Side-chain swaps in an antibody against a DUF2007 domain-containing protein

The target is a DUF2007 domain-containing protein from Gammaproteobacteria: MSKTITKTFKSHDTLSNVREDLIATGIEQEQIFVDKDNNQVKVIIPAEAEPEILEIMNRHQPID

The starting antibody Fv, numbered sequentially along each chain, is: VH: EVQLQESGPGLVKPSETLSLTCTVSGFSVRSKVVSWVRQPPGKGLEWLGVMLLDGGAKYNSVFKSRLTISKDNSKNQVSLKLSSVTAADTAVYYCARFNADADSFDYWGQGTLVTVSS VL: DIVLTQSPDSLAVSLGERATINCRASESLSSSSTNRLHWFQQKPGQPPKLLIYRASNRASGIPDRFSGSGSRTDFTLTISSLQAEDVAVYYCHQSYLLPNTFGGGTKVEIK

This is the structural model for those sequences.
């Protein structure tokens, strides 16, 4: 079952860095959506991957 | 103009800690991911781990708690420590830049040989 | 861990002839359309050099005699007309999962 994780960050540079880290760990570029207008990154993943992906995203100190 | 360069002692005694530094230029470790890879003499390539952009690291579980990868953003450096070394840790050690568009390593350092010997 | 099995271990090819190297992954290297399988060339005393990324894309500066093909678990590197400077060891690499892994290498020599 797929899940969408959405996190909000402080700056556009942080959005880029989150994307880089996710891709470096094996997430496909098509699973990642960067919304610069809302300072958000969305990731579509299998539910079993959620703890690992949250750990990566939370290290970038999301504001939500 | 992208360059990576490994540095550190070439000889390490068994049971001690191997410590290496990767100094990069032409890009920032604030925005590009760097990994460590080693190659024992005459053998293939072995991925050690990756330094993620917010300072977290992921490791090859073969090395368990022996590996520590860290970075210093102000010096544009990524460091590797491997504790409790044995002769099996003798290898050429490389750092390599991850290219998110290629999903692979586009630039490598020249490598540094580390020999573990009494 | 994903095991990459290269074949053959070594290969002797006459100048100007075709060299073909295979890489088989123990698991699919794609969950959609992108295959995270790459090819590197390594000459003695040098670091690996990226040749082909995502199965079939040539890296910058790589001559068009190098091509890659395949998907999911079965991949091929082809050198269409072997040149003297192509004598090297070739490695496949996967970035689909951590730990990243490499094939055992294929040594290419002039016959």
């Amino acid at each position: 079952m797929s899940k969408t994780i959405t996190k909000t960050f402080k700056s556009h540079d942080t959005l880029s860095n989150v994307r880089e880290d996710l891709i470096a760990t094996g997430i496909e570029q098509e699973q990642i959506f960067v919304d610069k207008d809302n300072n958000q990154v969305k990731v579509i993943i299998p539910a079993e991957a959620e703890p690992e992906i949250l750990e990566i995203m939370n290290r970038h100190q999301p504001i939500d | 103009e992208v360059q990576l360069q490994e540095s550190g002692p070439g000889l390490v005694k068994p049971s001690e800690t191997l410590s290496l530094t990767c100094t990069v230029s032409g890009f920032s470790v604030r925005s590009k991911v760097v990994s460590w890879v080693r190659q024992p003499p005459g053998k293939g390539l072995e991925w050690l781990g990756v330094m993620l952009l917010d300072g977290g690291a992921k490791y090859n579980s073969v090395f368990k708690s022996r590996l520590t990868i860290s970075k210093d953003n102000s010096k544009n450096q990524v460091s590797l420590k491997l504790s409790s070394v044995t002769a099996a840790d003798t290898a050429v050690y490389y750092c390599a830049r991850f290219n998110a568009d290629a999903d692979s390593f586009d630039y490598w350092g020249q490598g540094t040989l580390v020999t573990v010997s009494s | 861990d994903i095991v990459l099995t290269q074949s053959p271990d070594s290969l002797a090819v006459s100048l100007g002839e075709r060299a073909t190297i295979n890489c088989r992954a123990s698991e699919s290297l794609s969950s959609s359309s992108t295959n995270r399988l790459h090819w590197f060339q390594q000459k003695p005393g040098q670091p690996p050099k990226l040749l082909i990324y995502r199965a079939s894309n040539r890296a910058s500066g790589i001559p068009d005699r190098f091509s890659g093909s395949g998907s999911r678990t079965d991949f091929t590197l082809t050198i269409s007309s072997l040149q003297a400077e192509d004598v090297a060891v070739y490695y496949c690499h996967q970035s689909y999962l951590l730990p990243n892994t490499f094939g055992g290498g294929t040594k290419v020599e002039i016959k």

All structures and binding outcomes here are computed predictions, and none has been tested by experiment.

Once light-chain Leu98Thr is in the sequence, predicted affinity is lower. Leu98, in CDR-L3, rests against Thr25 on a target helix, whereas the shorter, more polar threonine only grazes it. Heavy-chain Lys58 gains a salt bridge to target Glu52, but this apparently cannot make up for the lost nonpolar contact. The starting design remains the parent sequence.

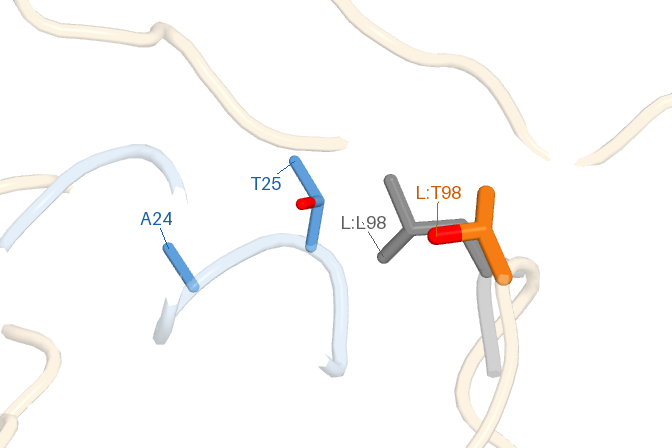
Light-chain Leu98Thr beside target Ala24 and Thr25, with the old side chain in gray, the new one in orange and target residues in blue. Throughout, dashed lines are the polar contacts of just the one model drawn; only those that persist from model to model count as bonds in the text.

Heavy-chain Ala100Asp with Asp103Glu, both in CDR-H3, is a large predicted loss for binding. In the parent sequence, Ala100 touches target Ile23 and hydrogen-bonds through its backbone to target Gln29, which also bonds to Asp103. The candidate cannot be placed reliably on the target. A new carboxylate beside nonpolar Ile23 and near target Glu20 could be costly, as could lengthening the partner of Gln29, but the two effects cannot be separated. Neither swap is kept.

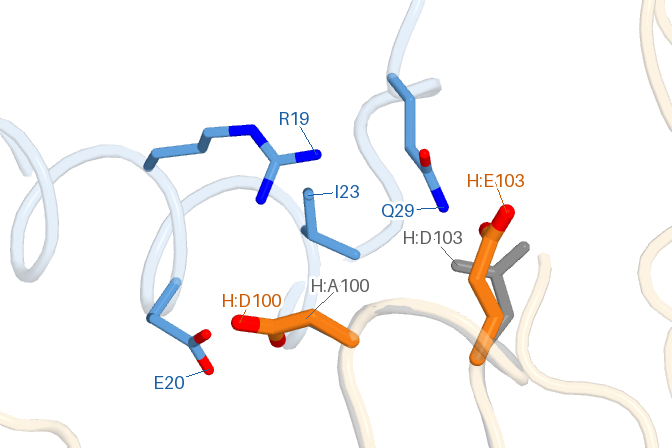
Heavy-chain Ala100Asp and Asp103Glu, laid onto the parent's pose near target Arg19, Glu20, Ile23 and Gln29.

After light-chain Leu98Asp, the computed affinity for the target is much lower. The leucine's contact with target Thr25 is given up, and no dependable binding arrangement emerges. Threonine and aspartate are both shorter and more polar than leucine, which suggests that this position needs nonpolar reach. Aspartate probably fares worse because its charge is expensive to strip of water. Leu98 stays.

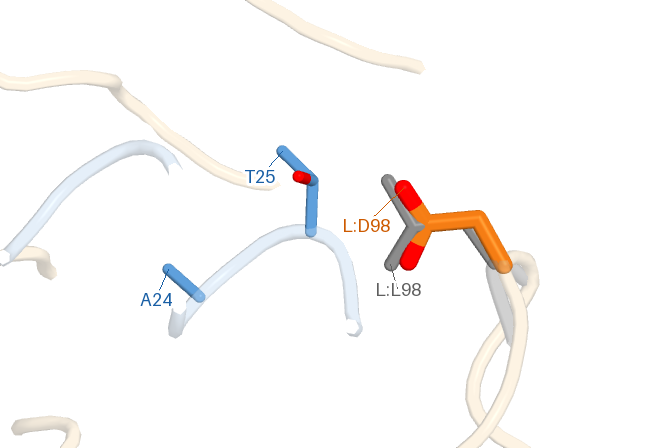
Light-chain Leu98Asp, superimposed on the parent's pose beside target Ala24 and Thr25.

The model suggests that heavy-chain Leu53Val with Gly56Asn leaves affinity for the target higher than before. Both lie in CDR-H2. Valine preserves the leucine's contacts with target Asn17, Glu20 and Asp21, including the backbone hydrogen bond to Asp21. Asn56 lies against target Arg59, which glycine scarcely reached, while heavy-chain Arg30 loses its backbone bond to target Asn17. The benefit may come from a more compact fit at position 53, added surface at position 56, or both. This candidate becomes the parent sequence.

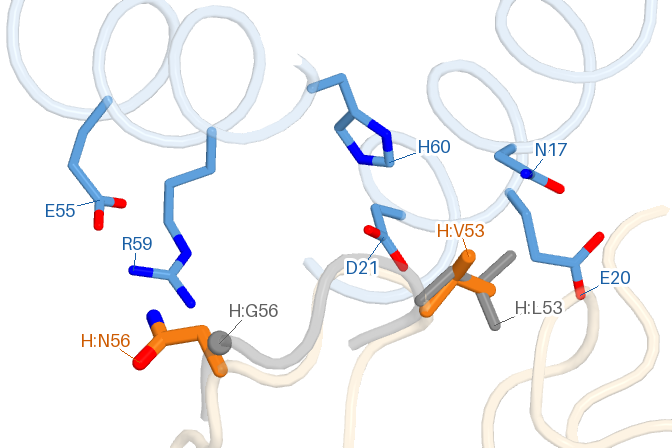
Heavy-chain Leu53Val and Gly56Asn among target Asn17, Glu20, Asp21, Glu55, Arg59 and His60.

With heavy-chain Asp54Ile in the sequence, affinity is expected to be lower. Asp54, in CDR-H2, sits among mixed charges, close to the similarly charged target Asp21 but salt-bridged to target Arg59. Isoleucine retains the backbone bond to Asp21 and the contacts with Arg59 and target His60, while removing both the repulsion and the salt bridge. The attraction seems to be worth more than the repulsion costs, and Asp54 is retained.

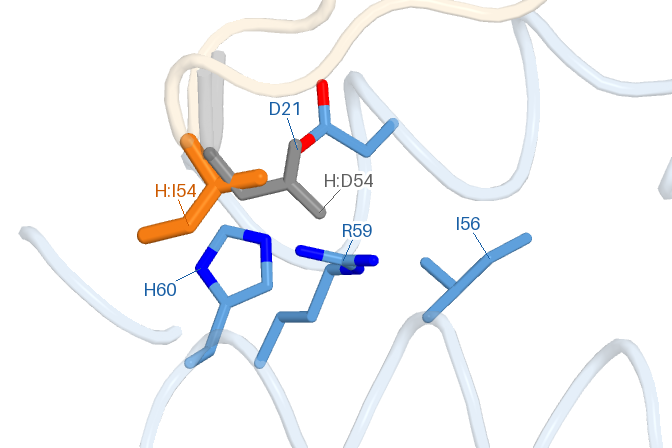
Heavy-chain Asp54Ile with target Asp21, Ile56, Arg59 and His60.

The pairing of heavy-chain Phe98Tyr and light-chain Arg54Leu is a large loss for modelled binding. Tyrosine in CDR-H3 covers target Ile23 and Ala24 as phenylalanine did, and light-chain position 54, in CDR-L2, only brushes target Gln29 with either side chain. Elsewhere, heavy-chain Asp103 loses its hydrogen bond to Gln29, and light-chain Arg36 loses its bond to the backbone of target Ile27. The added hydroxyl or the missing arginine may unsettle these neighbors, though the direct contacts do not explain so large a drop. The parent sequence is unchanged.

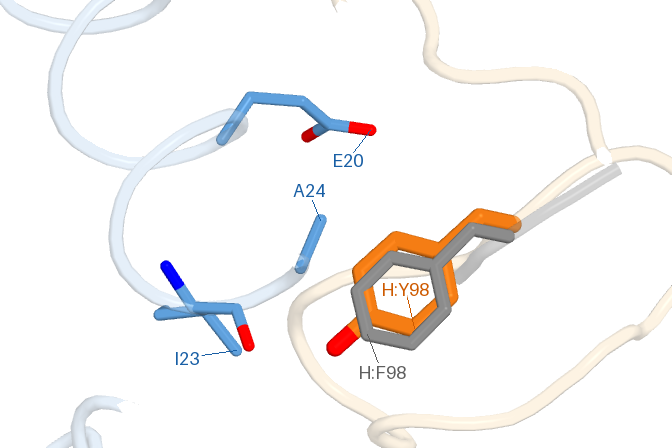
Heavy-chain Phe98Tyr next to target Glu20, Ile23 and Ala24.

After heavy-chain Lys32Thr, the predicted affinity is far lower. Lys32, in CDR-H1, forms a salt bridge with target Glu20, and the threonine candidate has no trustworthy modelled complex. Threonine has neither the length nor the charge to replace that pairing. A positive residue plausibly helps the antibody approach this acidic helix, although the lysine could also support its own loop. Lys32 stays.

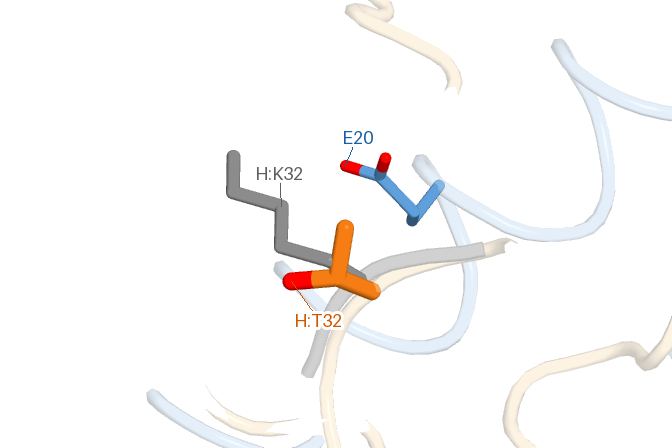
Heavy-chain Lys32Thr, laid onto the parent's pose beside target Glu20.

According to the model, heavy-chain Phe98Val leaves affinity far lower than before. The phenyl ring lies across target Ile23 and Ala24, whereas valine loses both and makes only glancing contact with target Glu20. The hydrogen bonds from heavy-chain Ala100 and Asp103 to target Gln29 disappear too. Since this swap is made alone, it shows that nonpolar character is not enough here. The ring probably both fills space and holds CDR-H3 in position, and it is kept.

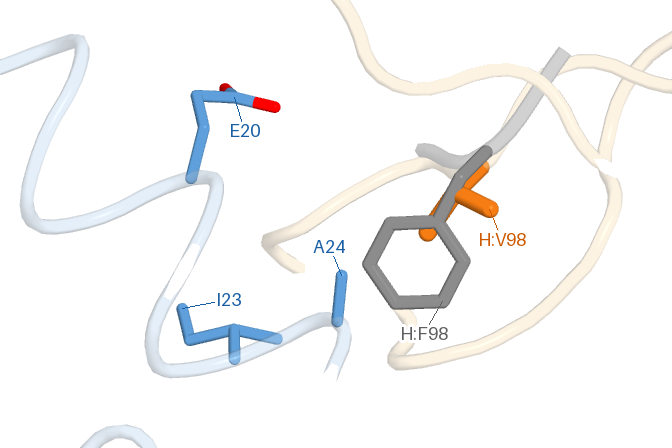
Heavy-chain Phe98Val near target Glu20, Ile23 and Ala24.

Once heavy-chain Asp101Thr and light-chain Ser30Ile are in the sequence, computed affinity falls steeply. Asp101, in CDR-H3, has a salt bridge to target Arg19 and a backbone bond to target Gln29, while Ser30, in CDR-L1, hardly meets target Glu28. The model finds no convincing placement for the candidate. Losing the salt bridge is an obvious suspect, but a bulky, branched residue could also distort CDR-L1. Both swaps are dropped.

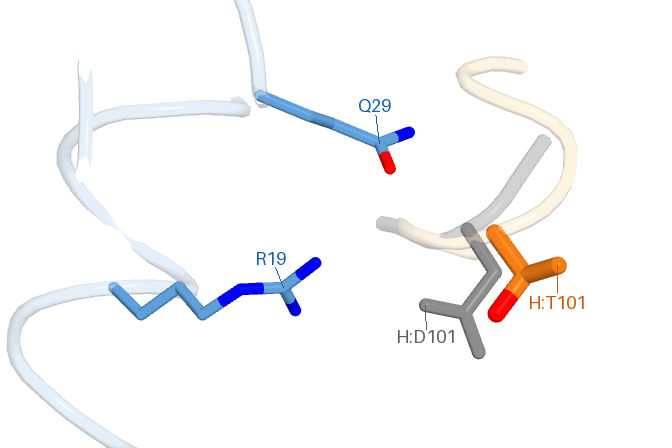
Heavy-chain Asp101Thr, superimposed on the parent's pose with target Arg19 and Gln29.

Heavy-chain Val53Leu together with light-chain Ser32Gly is a predicted loss for binding. The returning leucine makes the same contacts as valine, and heavy-chain Arg30 regains its bond to target Asn17. In CDR-L1, glycine gives up the hydrogen bond from Ser32 to target Glu28. Light-chain Ser31 now touches Glu28 without bonding to it, light-chain Thr34 loses its bond to target Glu30, and heavy-chain Asp103 ends up near the like charge of Glu28. The weakened polar network is a likely cause, though the leucine may contribute. The parent sequence stands.

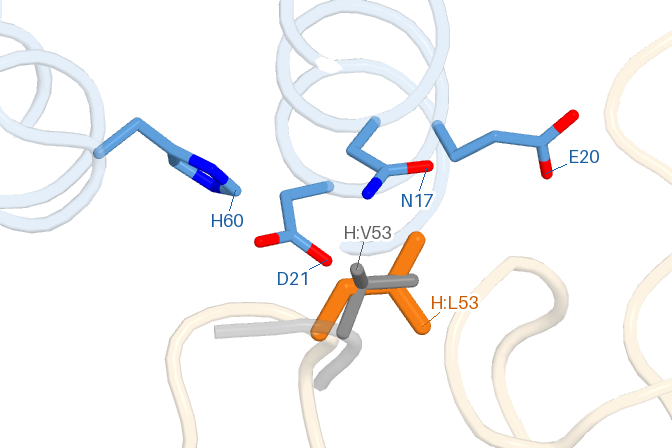
Heavy-chain Val53Leu among target Asn17, Glu20, Asp21 and His60.

After light-chain Ser30Thr, the expected affinity for the target is lower. Serine's faint contact with target Glu28 gives way to no lasting contact at all, while light-chain Thr34 comes to rest against Glu28. These small changes do not account well for the result. Threonine and the earlier isoleucine both branch close to the backbone, so this part of CDR-L1 may prefer an unbranched residue. Ser30 remains.

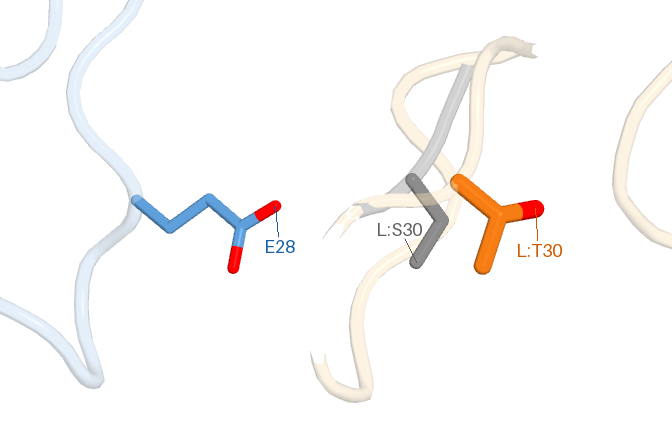
Light-chain Ser30Thr beside target Glu28.

The model suggests that heavy-chain Val33Ile with Asp54Asn leaves affinity much lower than before. Val33, in CDR-H1, fits against target Glu20 and Ala24, and Asp54 pairs with target Arg59. No reliable complex is predicted for the candidate. Asparagine, like isoleucine at position 54, lacks the charge for the salt bridge, and the extra carbon at position 33 may crowd the helix. Either could contribute, and neither swap is carried forward.

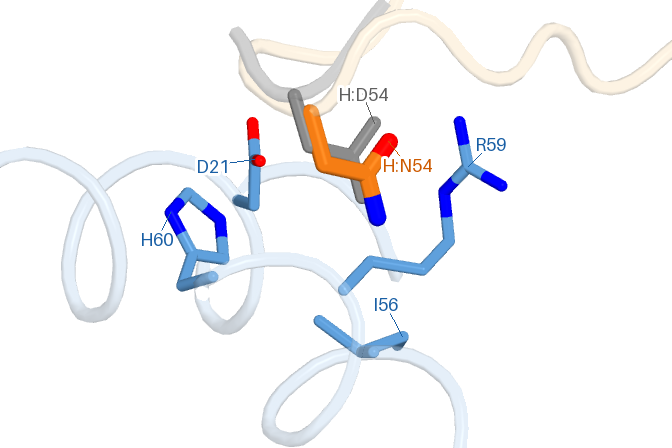
Heavy-chain Asp54Asn, laid onto the parent's pose near target Asp21, Ile56, Arg59 and His60.

With heavy-chain Asn56Gly and Ala100Gly in the sequence, predicted affinity is lower. Position 56 all but withdraws from target Arg59. Gly100 keeps the backbone bond to target Gln29 and adds another to target Glu20, but loses the contact with target Ile23. Heavy-chain Val53 and Asp103 pick up contacts with target His60 and Gln29, respectively. These gains apparently do not repay the lost side-chain surface and the added flexibility of glycine. Asn56 and Ala100 both stay.

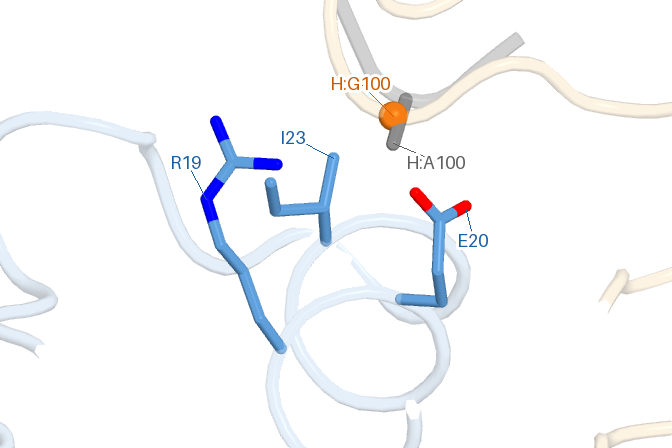
Heavy-chain Ala100Gly with target Arg19, Glu20 and Ile23.

Light-chain Ser95Arg is a gain for computed binding. Serine in CDR-L3 only skims target Gly26, whereas arginine reaches the backbone of target Ile23 and hydrogen-bonds to it. Carbonyls near the end of a helix often lack partners, so a long, positive donor plausibly suits this spot. The surrounding contacts shift as well. Heavy-chain Val33 gains a backbone bond to target Glu20, heavy-chain Lys58 settles against target Thr25, and light-chain Arg36 against target Glu28. Heavy-chain Ala100 and Asp101 lose their backbone bonds to target Gln29, and heavy-chain Lys32 loses its salt bridge to Glu20, so that bridge may not be the whole reason the lysine matters. This candidate is the new parent sequence.

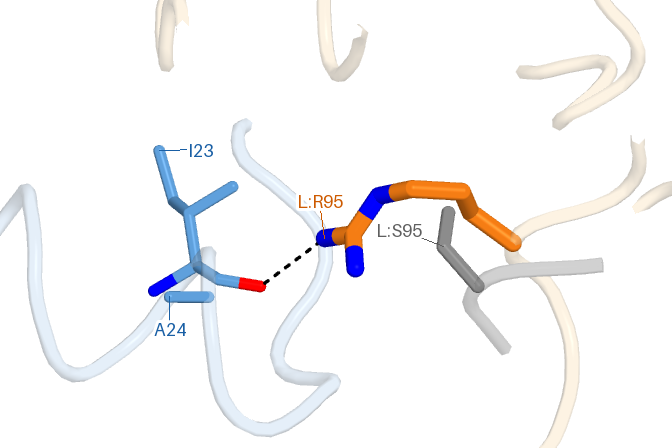
Light-chain Ser95Arg beside target Ile23 and Ala24.

After heavy-chain Val53Phe and light-chain Arg36Tyr, the modelled affinity is far lower. Val53 nestles among target Asn17, Glu20, Asp21 and His60, while Arg36, in CDR-L1, bonds to the backbone of target Gly26 and lies along target Glu28. The candidate's position on the target is left uncertain. A phenyl ring may be too large for the first site, and tyrosine removes a positive charge from an acidic region at the second, but neither effect is isolated. Both swaps are discarded.

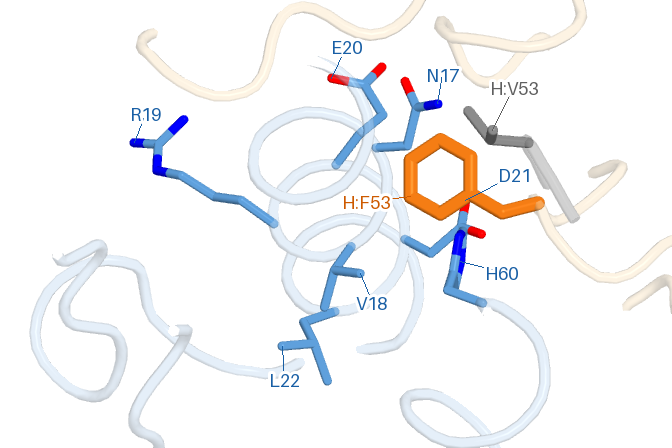
Heavy-chain Val53Phe, superimposed on the parent's pose near target Asn17, Glu20, Asp21 and His60.

The best design overall carries heavy-chain Leu53Val and Gly56Asn and light-chain Ser95Arg. It has a confidently modelled interface and is predicted to bind far better than the starting antibody. Its sequence is: VH: EVQLQESGPGLVKPSETLSLTCTVSGFSVRSKVVSWVRQPPGKGLEWLGVMLVDGNAKYNSVFKSRLTISKDNSKNQVSLKLSSVTAADTAVYYCARFNADADSFDYWGQGTLVTVSS VL: DIVLTQSPDSLAVSLGERATINCRASESLSSSSTNRLHWFQQKPGQPPKLLIYRASNRASGIPDRFSGSGSRTDFTLTISSLQAEDVAVYYCHQRYLLPNTFGGGTKVEIK

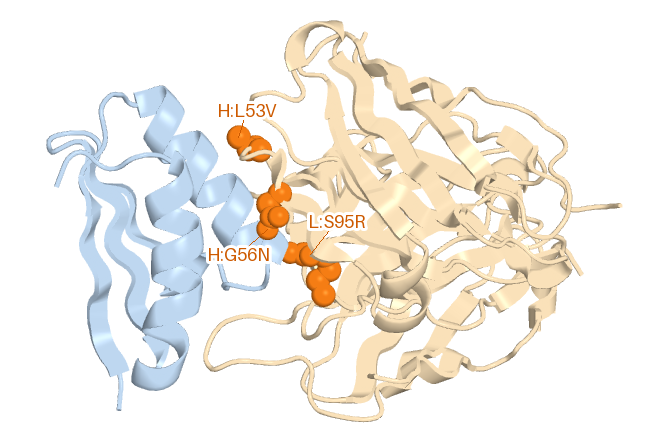
The whole final complex, with the target in pale blue, the antibody in pale orange and the side chains that differ from the start as orange spheres.

The predictions favor a binder that covers the target's Ile23, Ala24 and Thr25 with well-fitted nonpolar side chains. Single swaps support a phenyl ring at heavy-chain position 98 and leucine at light-chain position 98. The final interface also uses small residues at heavy-chain Val33, Val53 and Ala100, with heavy-chain Leu52 against target Asp21 and Thr25, although their individual importance is not established.

Around this core, the predictions favor complementary charges and hydrogen-bond donors. Single swaps support arginine at light-chain position 95 for the backbone of target Ile23, lysine at heavy-chain position 32 near target Glu20, and aspartate at heavy-chain position 54 for target Arg59. Less directly, the results point to heavy-chain Asn56 against Arg59, heavy-chain Asp101 opposite target Arg19, light-chain Arg36 at the target's Gly26 loop, and small CDR-L1 hydroxyl groups facing target Glu28. The changes to avoid are shrinking or charging the nonpolar contacts, removing those charged partners, branching light-chain position 30 and, more tentatively, adding bulk where a small residue already fits.